# Nanobody replacements against an Actinomycetes DUF3107 protein

The target is a DUF3107 domain-containing protein from Actinomycetes, possibly a single domain of it. Its binding site combines a helical surface, the adjoining loop and a strand with backbone groups free for pairing.

Target sequence: MEVKIGVSESSRELVVNSAQSPAEVEALVSTAFAGKDGVLSLEDEKGRKFLIQTAKVSYVEIGPSDPRKVGFATT

Starting nanobody (VHH): QLQLVESGGGLVQAGGSMRLSCAASGFEGIVVTGWHRQAPGKQRELVAKIGGGNTLYDDSVKGRFTISRDNTKNTVYLQMNSLKVEDTAVYYCAALSFRDGVFRRYWGQGTQVTVSS

Predicted structure:
């Protein structure tokens, strides 16, 4: 599933292909913005880590669930 | 969309009190709201934030500043007591919203607080 991150110092958009569900990414972003140190950390499907200071984040767009994961997002 | 407008700043003597207000319009899906400040020649720094039933304060303002929110007026307040010259800065209201799968961060234009001795 794609997570798109806008960085306020640049028009450049970061794209992270996350293995986490949309709900997991939502919780992770909320926690990062609520925390004192203010670092958002995301990992893509290949294990690559992206570290962004929350002060420099203008938006985080969480894409739809990845249909390639024929898993269940149900209860 | 969401607009944040700060008010309440001005000149105050050390030891005094001041209350800042941040009025929000188009206010939907707010996750975290807070105050930051930027003194001349310094980076913008967190002062206080409120969200998810919790508050968090920078150590330099604990016990002196109180953040509060009035959801009926879409307004966030920063009560500043026992002000020090070191509190002199431009104070910015900031908000994080979440709607339609998108987190967005908003900043106000800032209000000047000047503490004189």

Residues are numbered sequentially along each chain, not by an antibody scheme. All structures and binding outcomes here are computed, and none comes from an experiment.

In the starting model, the binder's CDR3 runs along the target strand, pairing its backbone with target Ser58, Val60 and Ile62, while CDR2 meets target Phe33 through Lys36. Each mutant is made from, and compared with, the working design, meaning the best so far.

## F103L

Binder Phe103, in CDR3, lies against target Glu26, Val29, Val60 and Ile62 and pairs with the Val60 backbone. Leucine comes out far behind in the prediction. No reliable complex emerges, which suggests that a smaller, branched side chain cannot fill this hydrophobic patch.

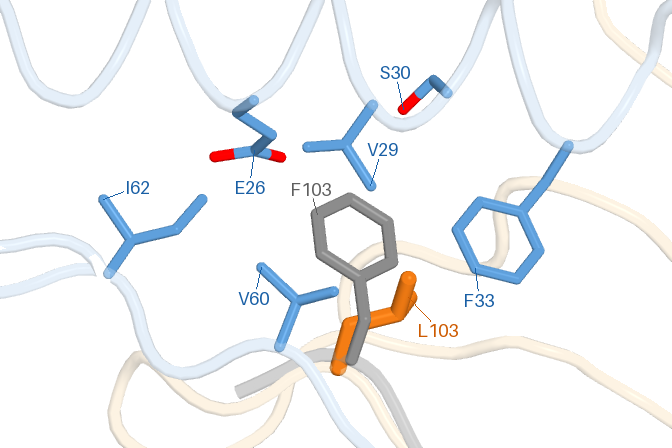
F103L, with the old side chain gray, the new one orange, and target Glu26, Val29, Val60 and Ile62 blue. These views use one predicted model apiece and draw its polar contacts as dashes; only those that persist from model to model count as bonds in the text.

## R105F

In CDR3, Arg105 touches target Phe33, hydrogen-bonds to the Thr54 backbone and pairs with the Ser58 backbone. Computed binding goes down with phenylalanine. The ring adds packing against target Val29, Val57 and Ser58 but loses the Thr54 bond. Contacts with target Gly35, Lys36 and Val60 also drop away, so it may shift the binder.

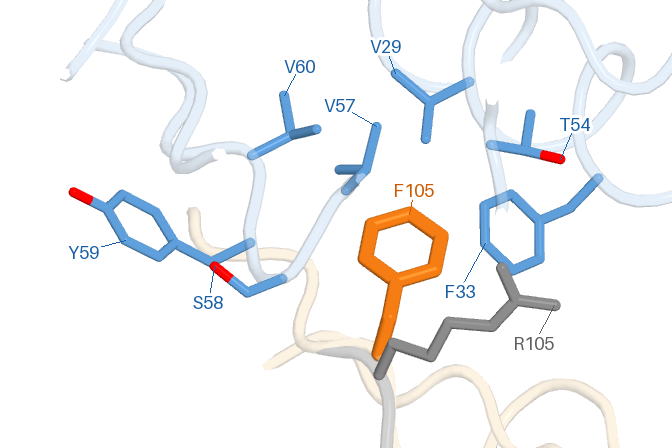
R105F among target Val29, Phe33, Thr54, Val57 and Ser58.

## L56Y

Leu56 of CDR2 rests against target Lys36. Tyrosine leaves predicted binding about the same. It meets the same lysine, and binder Lys49 gains contact with target Gly35, apparently adding little.

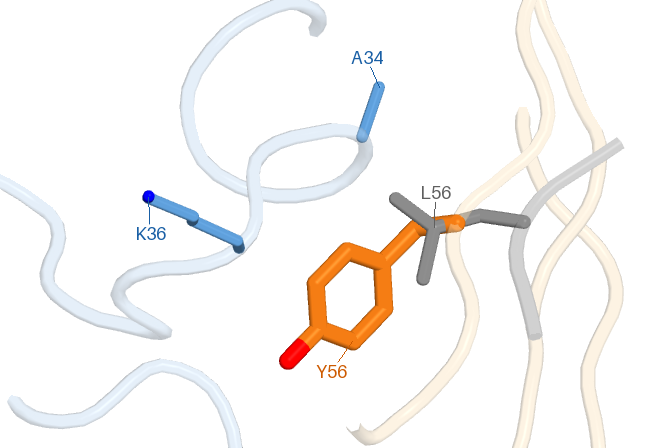
L56Y beside target Ala34 and Lys36.

## R105I

Isoleucine replaces binder Arg105, whose side chain reaches target Phe33 and Thr54. Expected affinity hardly moves. The Ser58 backbone pairing survives, and packing against target Phe33, Val57 and Ser58 may offset the lost Thr54 bond.

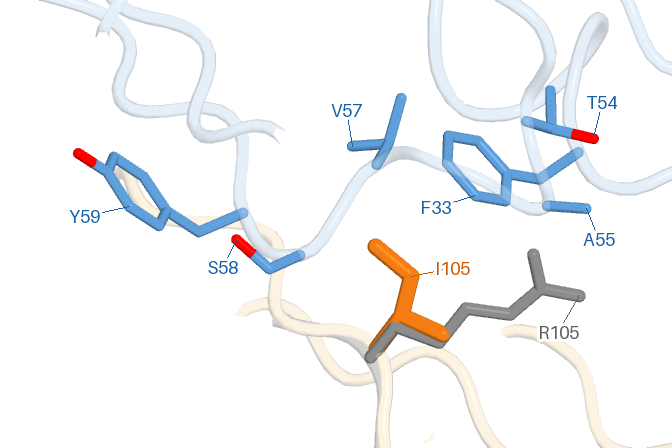
R105I near target Phe33, Thr54, Val57 and Ser58.

## F103M

Binder Phe103, spanning the target's helix and strand at Val29 and Val60, becomes methionine. This is predicted to weaken binding greatly. The binder has no dependable placement, perhaps because a flexible chain substitutes poorly for a rigid ring.

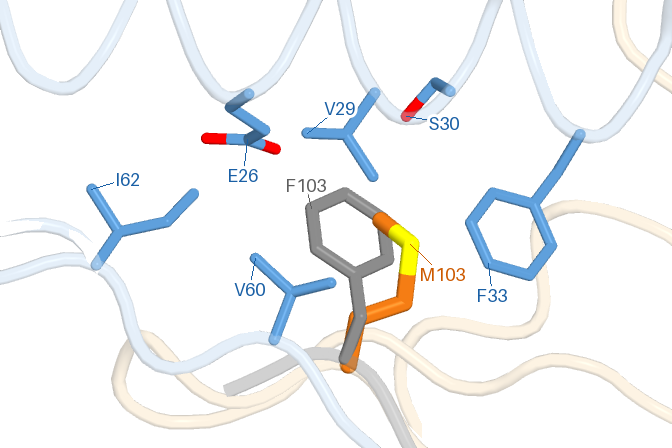
F103M with target Glu26, Val29, Val60 and Ile62.

## F103N

Asparagine takes the place of binder Phe103 against target Glu26, Val29, Val60 and Ile62. Computed binding goes down sharply, and the docking becomes uncertain. A short polar amide probably suits these mostly nonpolar neighbors badly.

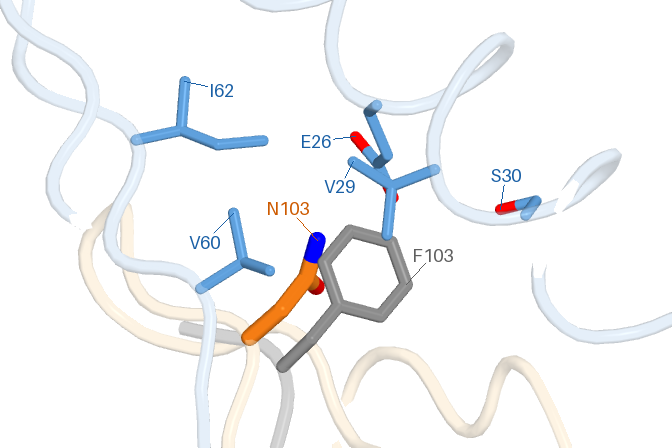
F103N facing target Glu26, Val29, Val60 and Ile62.

## R105W

Binder Arg105, in contact with target Phe33, Thr54 and Ser58, becomes tryptophan. The mutant comes out level in the prediction. It keeps the Phe33 contact and Ser58 pairing, while binder Val31 reaches target Ser30. As with isoleucine, the positive charge seems dispensable.

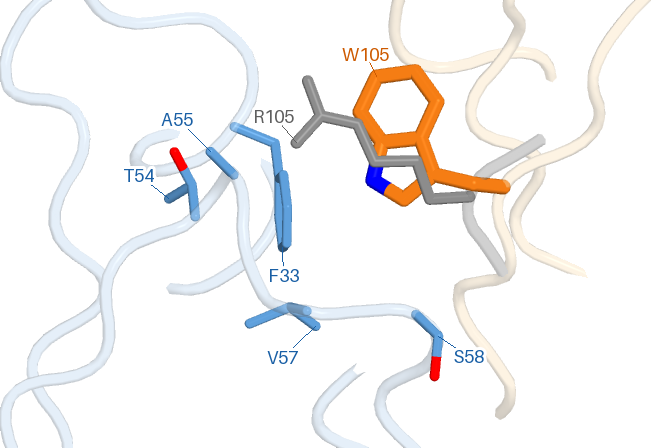
R105W beside target Phe33, Thr54 and Ser58.

## L96K

Leu96, early in CDR3, leans on target Phe33. Lysine is expected to reduce affinity severely. No convincing bound structure results, plausibly because burying a charge in this nonpolar spot is costly.

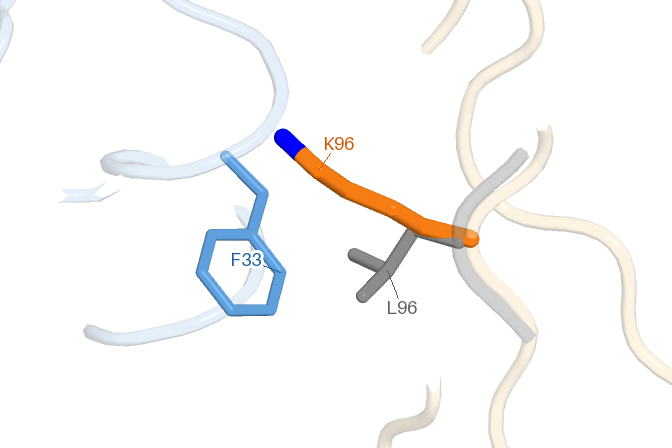
L96K next to target Phe33.

## F103Y

Tyrosine adds a hydroxyl to binder Phe103, which touches target Glu26, Val29, Val60 and Ile62. It comes out behind in the prediction. The same contacts remain, so they do not explain the loss, though the hydroxyl may be awkward to bury.

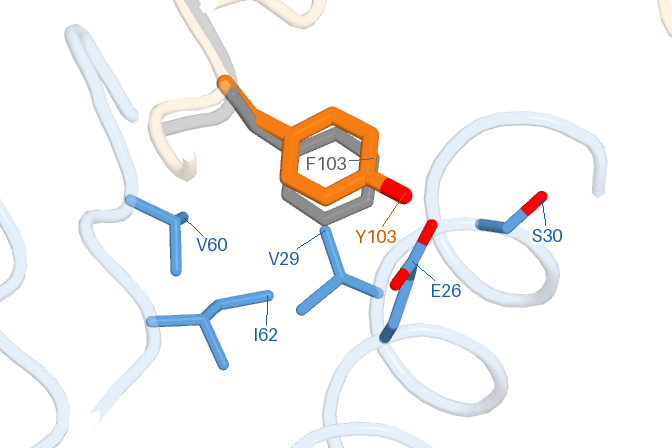
F103Y against target Glu26, Val29, Val60 and Ile62.

## L96V

Valine shortens binder Leu96 where it meets target Phe33. The replacement is predicted to strengthen binding and enters the working design. Val96 still touches Phe33, which now contacts binder Phe103 instead of Arg105. Arg105 gains a hydrogen bond to the target Val57 backbone, and binder Val31 meets target Ser30. The smaller side chain may let its neighbors settle closer.

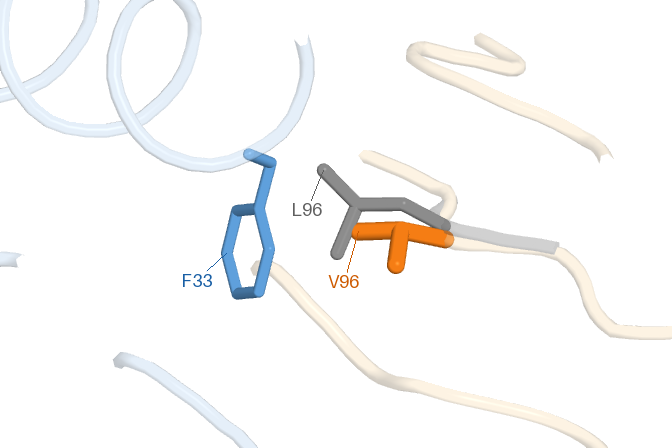
L96V alongside target Phe33.

## R105H

Binder Arg105 now bonds to the backbone of target Thr54, Val57 and Ser58. With histidine, computed binding goes up, and the replacement is kept alongside Val96. His105 preserves those bonds and adds packing against target Phe33, Ala55 and Ser58. A compact polar ring seems able to do both jobs, even though binder Lys62 comes near the like-charged target Lys36.

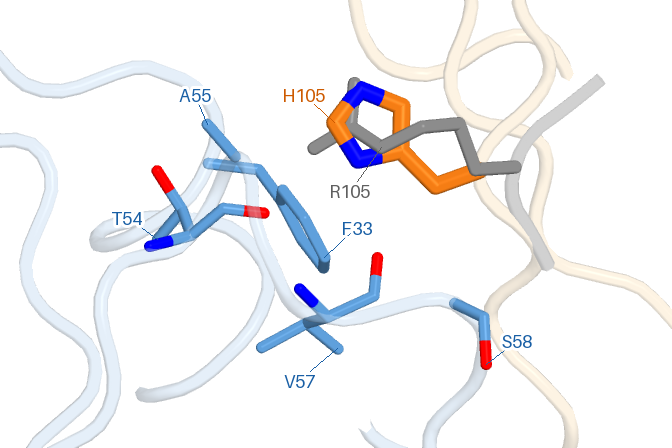
R105H among target Phe33, Thr54, Ala55, Val57 and Ser58.

## K49F

Lys49 in CDR2 hydrogen-bonds to the backbone of target Phe33 and Gly35 and touches Ala34. Phenylalanine falls far behind in the prediction, with no trustworthy binding geometry. The lysine probably caps carbonyls at the end of the helix, which a phenyl ring cannot do.

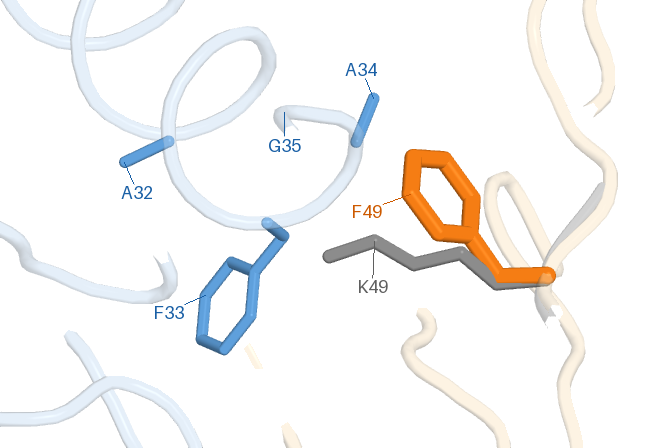
K49F laid onto the earlier design's pose, near target Phe33, Ala34 and Gly35.

## F98R

Phe98 in CDR3 lies against target Glu26. Arginine is predicted to weaken binding greatly. It forms a salt bridge with Glu26, but binder His105 loses contact with target Phe33 and Ala55. The charge pair may not repay the cost of shedding water and disturbing the loop.

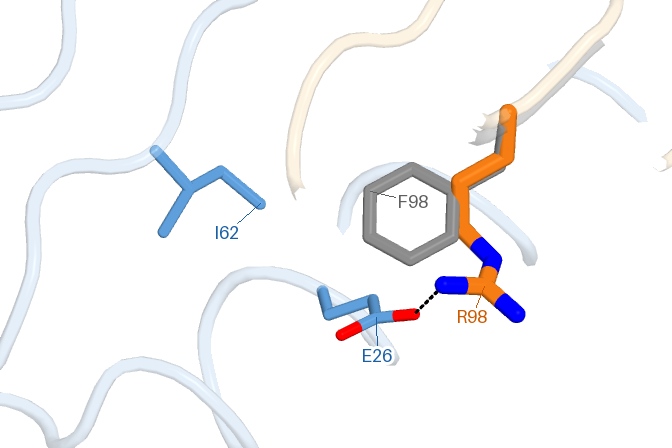
F98R near target Glu26 and Ile62.

## F103V

Valine replaces binder Phe103, whose contacts now also include target Ser30 and Phe33. Computed binding drops steeply. The complex cannot be modelled with confidence, and valine is probably too short to bridge helix and strand.

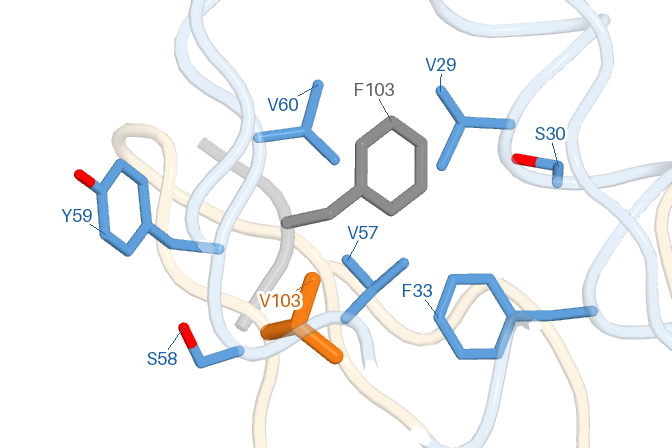
F103V with target Val29, Ser30, Phe33 and Val60.

## F98Y

Binder Phe98, beside target Glu26, becomes tyrosine. Expected affinity stays about the same. The ring keeps its contact and adds a hydrogen bond to Glu26, which may merely replace one made with water.

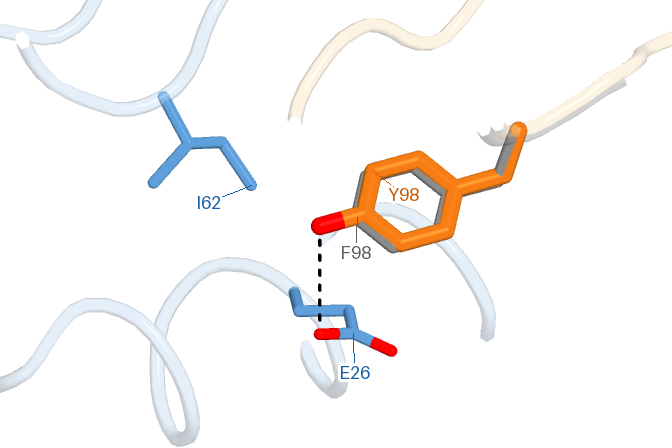
F98Y beside target Glu26 and Ile62.

## V31Y

Val31 in CDR1 only grazes target Ser30. Tyrosine makes little difference to computed binding. It bonds to the Ser30 backbone and lies against target Ser30 and Ala34, while binder Asn54 and Tyr57 gain hydrogen bonds to target Ala34 and Lys36, respectively. These added contacts leave the flat result unexplained.

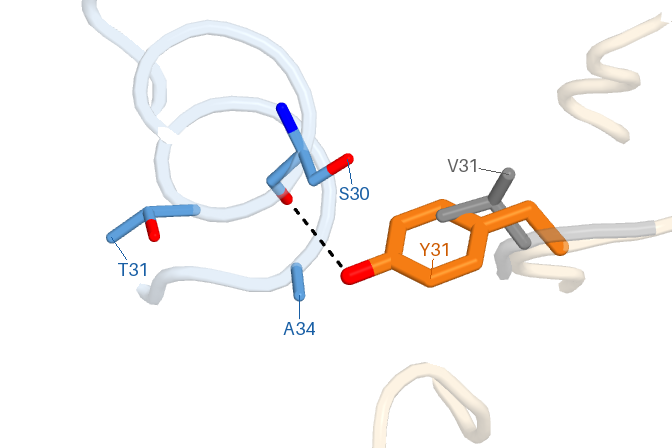
V31Y along target Ser30, Thr31 and Ala34.

## S97H

Ser97 in CDR3 has no lasting contact with the target. Histidine is expected to enhance affinity and joins the working design. It makes no steady contact either, and binder His105 loses touch with target Phe33, so contacts do not account for the gain. An effect on loop shape is possible.

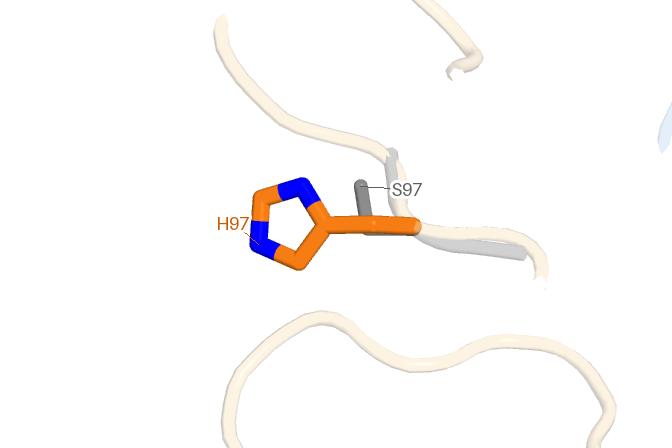
S97H, with no target residue close enough to draw.

## F98L

Leucine replaces binder Phe98 against target Glu26. The two designs come out about even in the prediction, so phenylalanine stays. Leu98 keeps the contact, suggesting that an aromatic ring is unnecessary here.

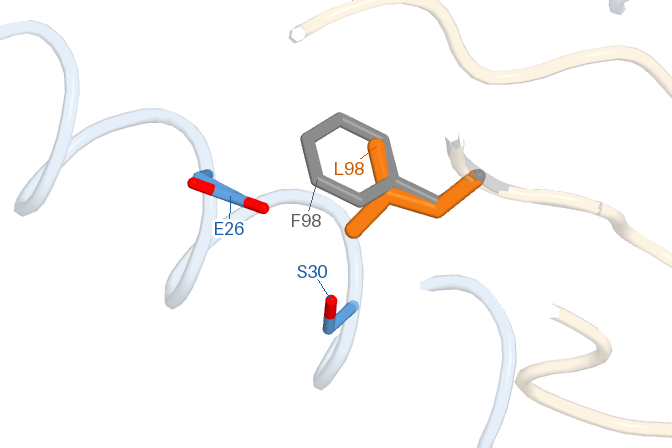
F98L near target Glu26 and Ser30.

## L96V, S97H and R105H together

The best design carries these three replacements and comes out far ahead of the start in the prediction, with a confidently modelled interface.

Final sequence: QLQLVESGGGLVQAGGSMRLSCAASGFEGIVVTGWHRQAPGKQRELVAKIGGGNTLYDDSVKGRFTISRDNTKNTVYLQMNSLKVEDTAVYYCAAVHFRDGVFRHYWGQGTQVTVSS

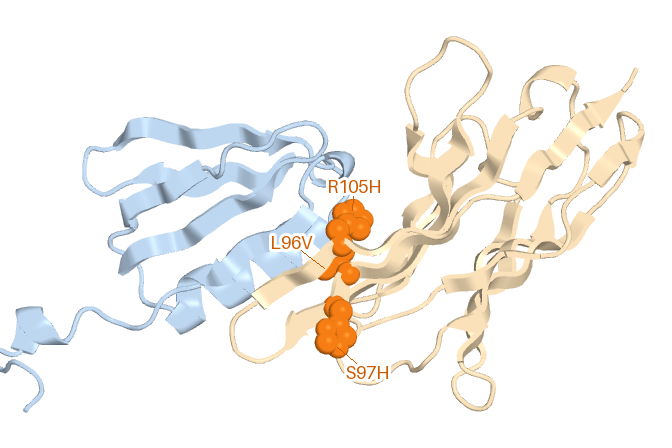
The final complex, with the target pale blue, the binder pale orange and side chains that differ from the start as orange spheres.

## What the target wants

The predictions favor a CDR3 whose backbone at positions 101, 103 and 105 pairs with target Ile62, Val60 and Ser58, with binder Phe103 set between helix and strand. Every alternative tried at 103 fares worse, the non-aromatic ones by far. They also favor keeping binder Lys49 to donate hydrogen bonds at the end of the target helix.

Against target Phe33, binder position 96 does best with a small hydrophobic valine. At binder 105, histidine is preferred, probably because it combines packing with bonds to the target Thr54 and Val57 backbone. Histidine is also favored at binder 97, for reasons that remain unclear. Binder 98 accepts phenylalanine, tyrosine or leucine, while 31 and 56 tolerate tyrosine without clear benefit.

On the binder, the predictions argue against lysine at 96, arginine at 98 and phenylalanine at 49 or 105. An added salt bridge or hydrogen bond does not by itself mean stronger computed binding.